The target was a TPR repeat-containing protein from Brachyspira, with the sequence: MNNSIDNIKDMFHQADKLFQNKNYSEAKDIYLSILDISKDKYDNIKCFAQIAECSFHKKDFDNTLLYYNKSFDLEAIPDNILRLINICFTLKHFDLTLHYIKLLIETIKKLEHQYNNSSVFLPYYEEAVSFLRILSDNLGNNEAKDYLEKIEK

The starting nanobody, numbered sequentially along its chain, was: QGQLVESGGGLVQPGGSLRLSCADAGDYFSYSLRAWYRQAPGKERELVARIFSFGLTSYADFVKGRFTISRDNAKSTLYLQMNSLKPEDTAMYYCARLDLWGDEPPPFYWGQGTRVTVSA

All structures and outcomes described here were predicted by computation, and none was measured.

The first mutant changed nanobody leucine 33 to proline and phenylalanine 54 to leucine. Leu33, in CDR1, had rested on target Pro123 and Tyr124, and Phe54, in CDR2, on target Leu82, Arg83 and Asn86. The modelled interaction became much weaker, and the starting design remained the baseline. No reliable binding arrangement emerged. Proline may have distorted the backbone, or leucine may have covered too little of the target helix.

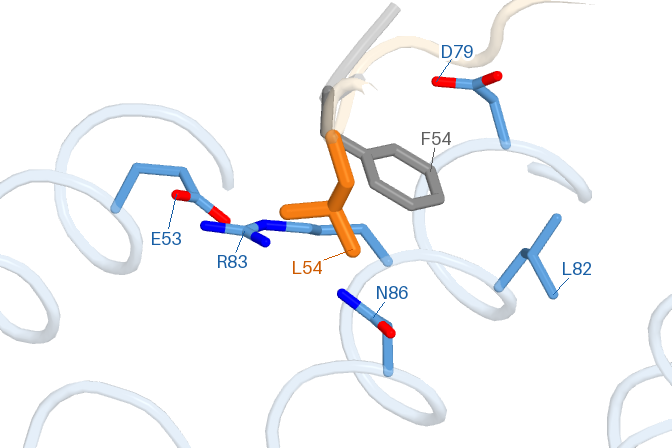
Phenylalanine 54 to leucine, overlaid on the baseline pose, with the old side chain gray, the new one orange and target Glu53, Asp79, Leu82, Arg83 and Asn86 blue. Here and below, any dashes link polar atoms that lie close in one sampled model; the text counts only contacts that most of the models share.

Tyrosine 28 to valine was paired with phenylalanine 54 to isoleucine. Tyr28, in CDR1, had touched target Lys9, Phe12 and His13 and hydrogen-bonded to the Lys9 backbone, while Phe54 had covered the patch around target Leu82. The pair was predicted to destabilize the complex severely and was dropped. The nanobody could not be placed with confidence, possibly because the smaller, branched side chains could not replace the aromatic surfaces.

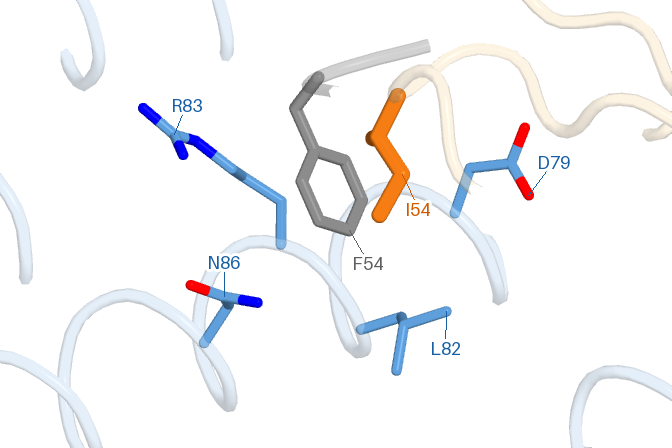
Phenylalanine 54 to isoleucine, with target Asp79, Leu82, Arg83 and Asn86.

In CDR3, leucine 100 to methionine altered a residue lying against target Pro78, Phe121 and Tyr124. The modelled interaction was essentially unchanged, so leucine was retained. Met100 reached the same partners, and nanobody Phe108 gained contact with target Val120. This hydrophobic patch appeared to accept either of these similarly sized nonpolar side chains.

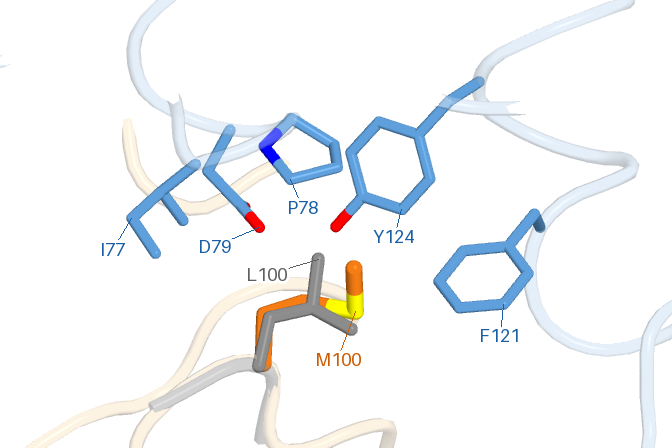
Leucine 100 to methionine, with target Pro78, Phe121 and Tyr124.

The next mutant combined tyrosine 31 to arginine in CDR1 with proline 107 to tyrosine in CDR3. Tyr31 had leaned on target Lys46 and Gln50, whereas Pro107 had no persistent partner. The modelled interaction grew much stronger, and this mutant became the baseline. Arg31 only grazed target Asp79 and Tyr107 made no lasting contact, but nanobody Pro106 and Phe108 both settled against target Val120. Replacing the proline may have let its neighbors reposition, and arginine may have suited the nearby acidic surface, although neither mutation was tested alone.

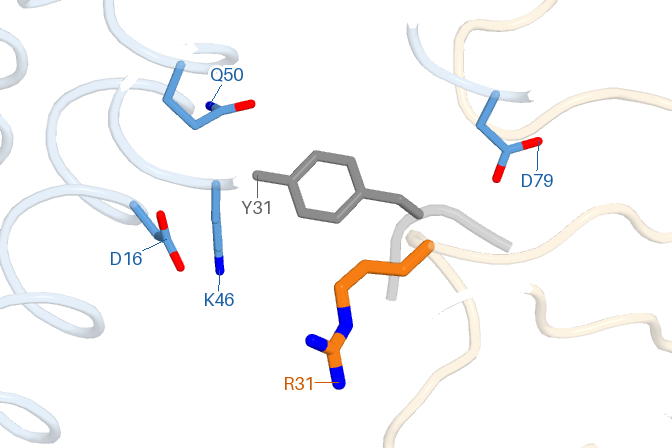
Tyrosine 31 to arginine, with target Asp16, Lys46, Gln50 and Asp79.

Tyrosine 28 to asparagine and phenylalanine 108 to tryptophan followed. In this baseline Tyr28 no longer engaged the target consistently, and Phe108 touched target Val120. Together the mutations were predicted to stabilize the complex, and both were carried forward. Asn28 had no regular partner, while Trp108 spanned target Val120 and Pro123. The larger indole ring plausibly buried more nonpolar surface, though a contribution from position 28 could not be excluded.

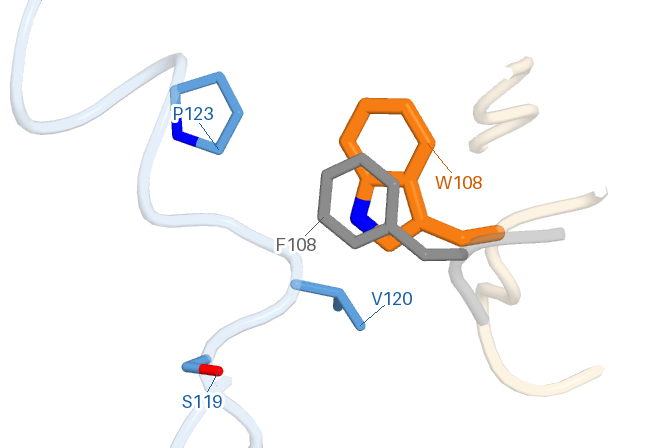
Phenylalanine 108 to tryptophan, with target Ser119, Val120 and Pro123.

Phenylalanine 54 to glutamine was tested with aspartate 103 to methionine. Phe54 had covered target Leu82, Arg83 and Asn86, and Asp103, in CDR3, had lain against target Tyr42 and hydrogen-bonded to it. A much weaker modelled interaction resulted, leaving the baseline unchanged. Gln54 kept only the Arg83 contact, and Met103 found no stable partner. The losses of aromatic packing and of the hydrogen bond were both plausible causes.

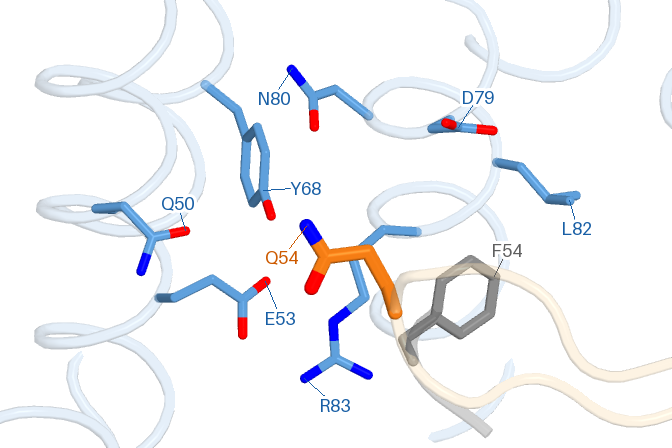
Phenylalanine 54 to glutamine, with target Asp79, Asn80, Leu82 and Arg83.

Another mutant returned arginine 31 to tyrosine and changed phenylalanine 52 to leucine. Arg31 by then formed a salt bridge with target Asp16 while lying against the like-charged target Lys46. Phe52, in CDR2, sat among target Leu82, Pro123, Tyr124 and Glu127. The combination was predicted to destabilize the complex greatly and was not kept. Its geometry was too uncertain to assign contacts. Leucine may have underfilled the site between the target helices, and losing the salt bridge may also have mattered.

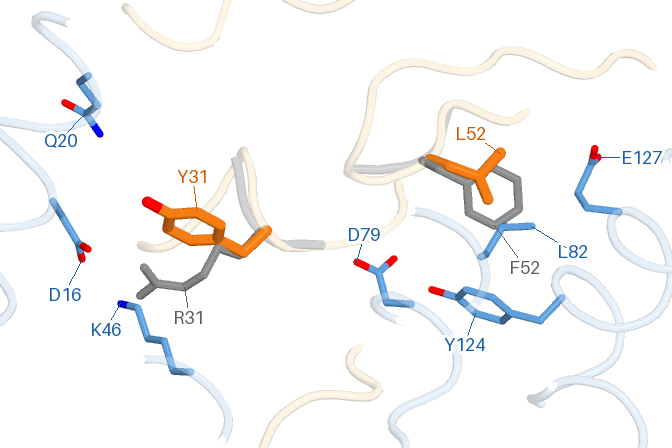
Phenylalanine 52 to leucine and arginine 31 to tyrosine, overlaid on the baseline pose, with target Asp16, Lys46, Leu82, Tyr124 and Glu127.

Phenylalanine 52 to alanine was then combined with leucine 98 to tyrosine. Phe52 had bridged target Leu82 and the helix carrying Tyr124, and Leu98, in CDR3, had touched target Val120. The modelled interaction weakened sharply, and the baseline stood. No dependable pose was obtained. Alanine would be expected to leave a cavity, while tyrosine might have crowded the space beside Val120.

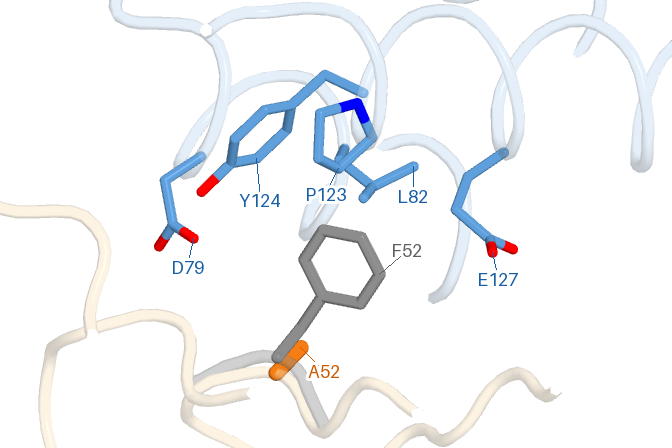
Phenylalanine 52 to alanine, overlaid on the baseline pose, with target Leu82, Pro123, Tyr124 and Glu127.

Leucine 33 to glutamine and phenylalanine 52 to tyrosine altered residues that shared target Pro123 and Tyr124 as partners. A large destabilization of the complex was predicted, and both mutations were discarded. Gln33 hydrogen-bonded to target Tyr124, and Tyr52 to the Pro123 backbone while keeping its other contacts. Elsewhere in the nanobody, Ser53 gained a backbone hydrogen bond to target Asp79, but Arg50 lost its salt bridges to target Glu126 and Glu127, and Phe54 lost target Asn86. Accommodating polar groups in this nonpolar patch may have shifted CDR2 at a cost the new hydrogen bonds did not repay.

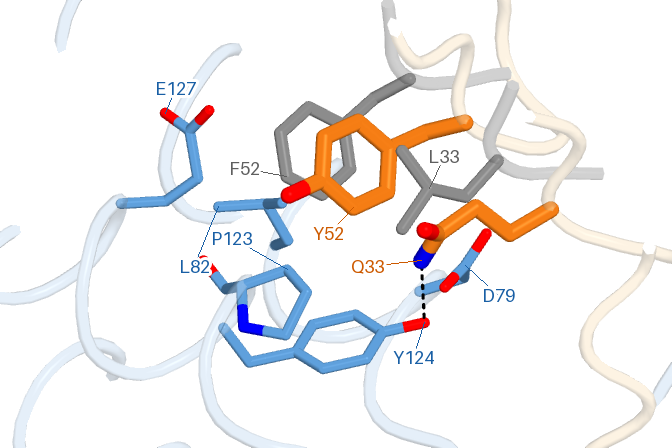
Phenylalanine 52 to tyrosine and leucine 33 to glutamine, with target Leu82, Pro123, Tyr124 and Glu127.

In CDR3, tyrosine 107 to proline was paired with tryptophan 108 to tyrosine. Tyr107 had lacked a consistent contact, whereas Trp108 had covered target Val120 and Pro123. The modelled interaction was far weaker than that of the baseline, which was retained. The mutant had no well-defined position on the target. Proline may have constrained the loop unfavorably, and the smaller ring at 108 may have covered less nonpolar surface.

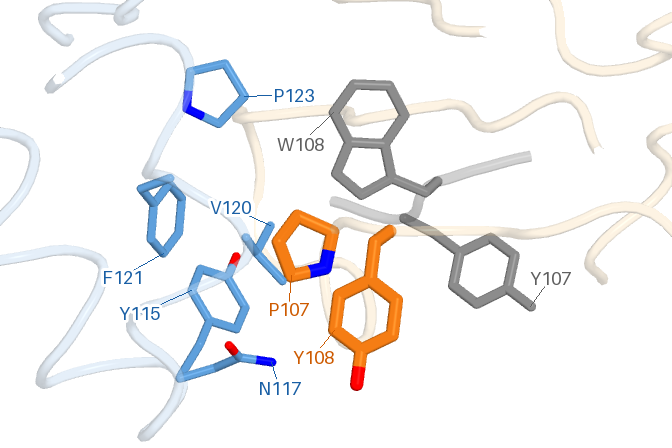
Tryptophan 108 to tyrosine and tyrosine 107 to proline, with target Tyr115, Val120, Phe121 and Pro123.

Serine 58 to asparagine accompanied tryptophan 108 to phenylalanine. Ser58, in CDR2, had hydrogen-bonded to target Glu127, and Trp108 had lain across target Val120 and Pro123. These mutations were predicted to destabilize the complex and were not adopted. Asn58 preserved the hydrogen bond, but Phe108 reached only Val120, and nanobody Arg50 lost its salt bridge to Glu127. The shorter reach of phenylalanine, a disturbance around Glu127, or both could have been responsible.

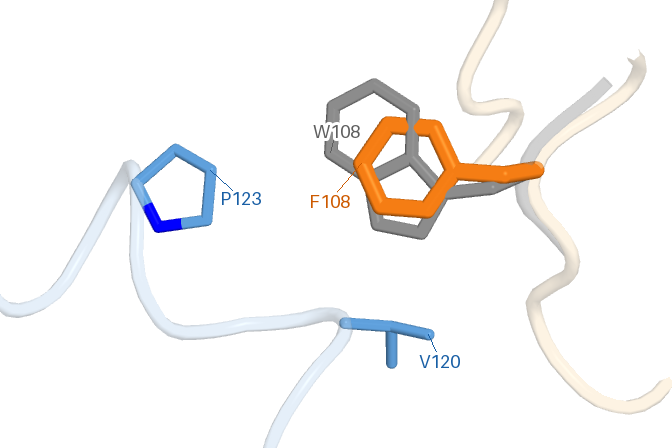
Tryptophan 108 to phenylalanine, with target Val120 and Pro123.

The next mutant changed arginine 50 to glycine and proline 106 to serine. Arg50, in CDR2, had formed salt bridges with target Glu126 and Glu127, touched target Pro123 and hydrogen-bonded to its backbone. Pro106, in CDR3, had nestled against target Tyr115, Val120 and Phe121. The modelled interaction became far weaker, and the mutant was set aside. No trustworthy arrangement was found, probably because glycine could not pair with the acidic residues, serine was poorly suited to the hydrophobic patch, or both.

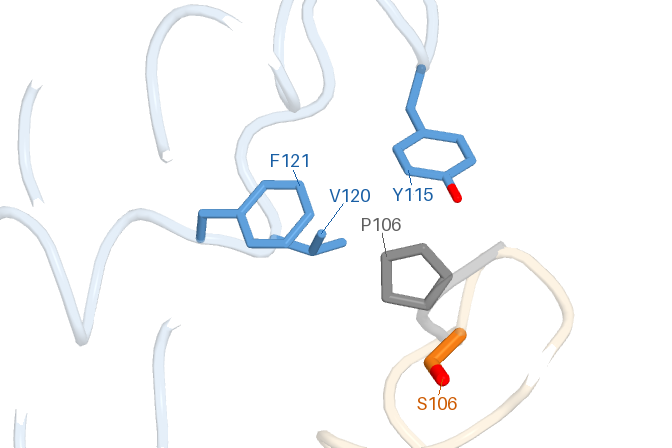
Proline 106 to serine, overlaid on the baseline pose, with target Tyr115, Val120 and Phe121.

Serine 53 to asparagine replaced a CDR2 residue that had hydrogen-bonded to target Asp79. This mutation was predicted to stabilize the complex and entered the baseline. Asn53 rested against Asp79 without the hydrogen bond, and nanobody Asp103 came close to the like-charged target Glu75. These contacts did not explain the gain.

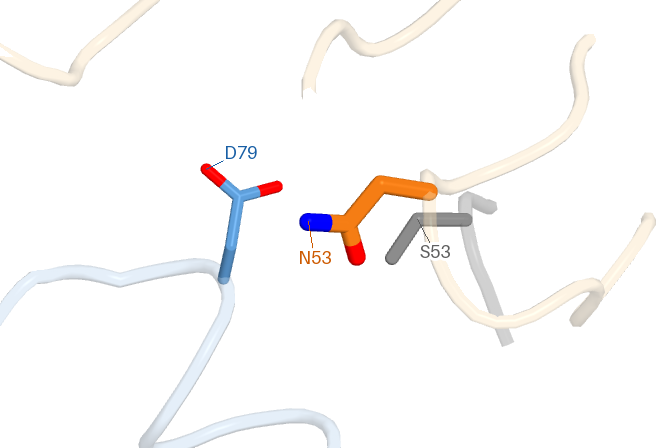
Serine 53 to asparagine, with target Asp79.

Glycine 102 to glutamine and aspartate 103 to phenylalanine changed adjacent CDR3 residues. Both had hydrogen-bonded to target Tyr42, Gly102 through its backbone, and Asp103 had also formed a salt bridge with target Lys41. The modelled interaction weakened, so the baseline was kept. Gln102 made no sustained contact, while Phe103 lay against target Tyr42 and Ile77. Nanobody Leu98 and Tyr107 reached target Tyr124 and Val120, respectively, and nanobody Trp101 hydrogen-bonded to target Asp79. However, nanobody Pro105 and Pro106 left target Tyr115, and Pro106 also left Val120. The loop seemed to have rearranged without compensating for its lost polar anchors.

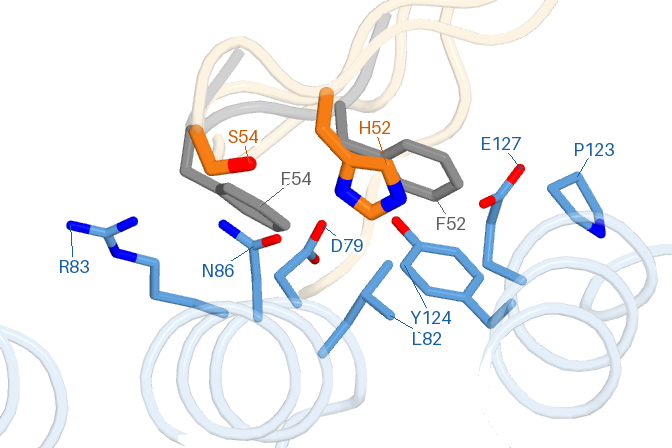

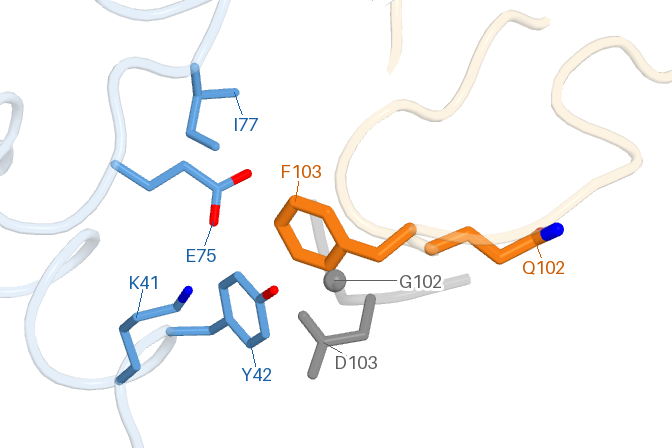

Aspartate 103 to phenylalanine and glycine 102 to glutamine, with target Lys41, Tyr42, Glu75 and Ile77.

The best design carried tyrosine 28 to asparagine, tyrosine 31 to arginine, serine 53 to asparagine, proline 107 to tyrosine and phenylalanine 108 to tryptophan. Its interface was predicted with confidence, and its modelled interaction was much stronger than that of the starting nanobody. Its sequence was: QGQLVESGGGLVQPGGSLRLSCADAGDNFSRSLRAWYRQAPGKERELVARIFNFGLTSYADFVKGRFTISRDNAKSTLYLQMNSLKPEDTAMYYCARLDLWGDEPPYWYWGQGTRVTVSA

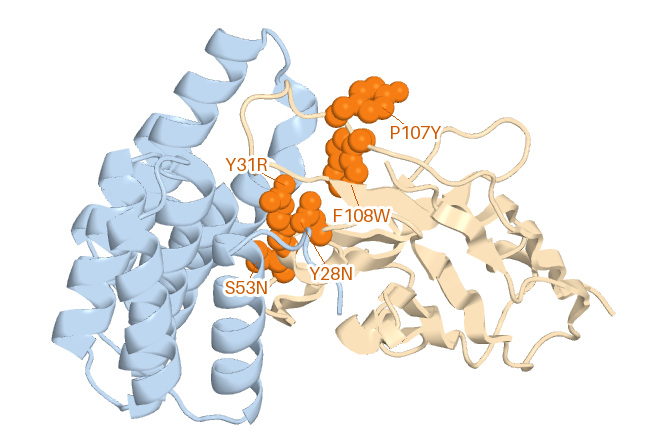
The final complex, with the target pale blue, the nanobody pale orange and the side chains that differ from the start as orange spheres.

The predictions favored a nonpolar core, with nanobody Phe52 and Phe54 against the target helices bearing Leu82 and Tyr124, and nanobody Leu33 on target Pro123 and Tyr124. In CDR3, the favored arrangement placed leucine or methionine at 100 against target Pro78, Phe121 and Tyr124, Trp101 against target Ile45 and Lys46, Pro106 against target Tyr115, Val120 and Phe121, and a large ring, Trp108, across target Val120 and Pro123. Polar anchors flanked this core: nanobody Arg50 and Ser58 at the target's acidic Glu126 and Glu127 patch, and nanobody Gly102 and Asp103 at target Lys41 and Tyr42. The predictions disfavored mutants with smaller or more polar residues at 52 and 54, proline or glutamine at 33, proline at 107, or missing polar anchors, although these all came from paired mutations whose separate effects remained uncertain.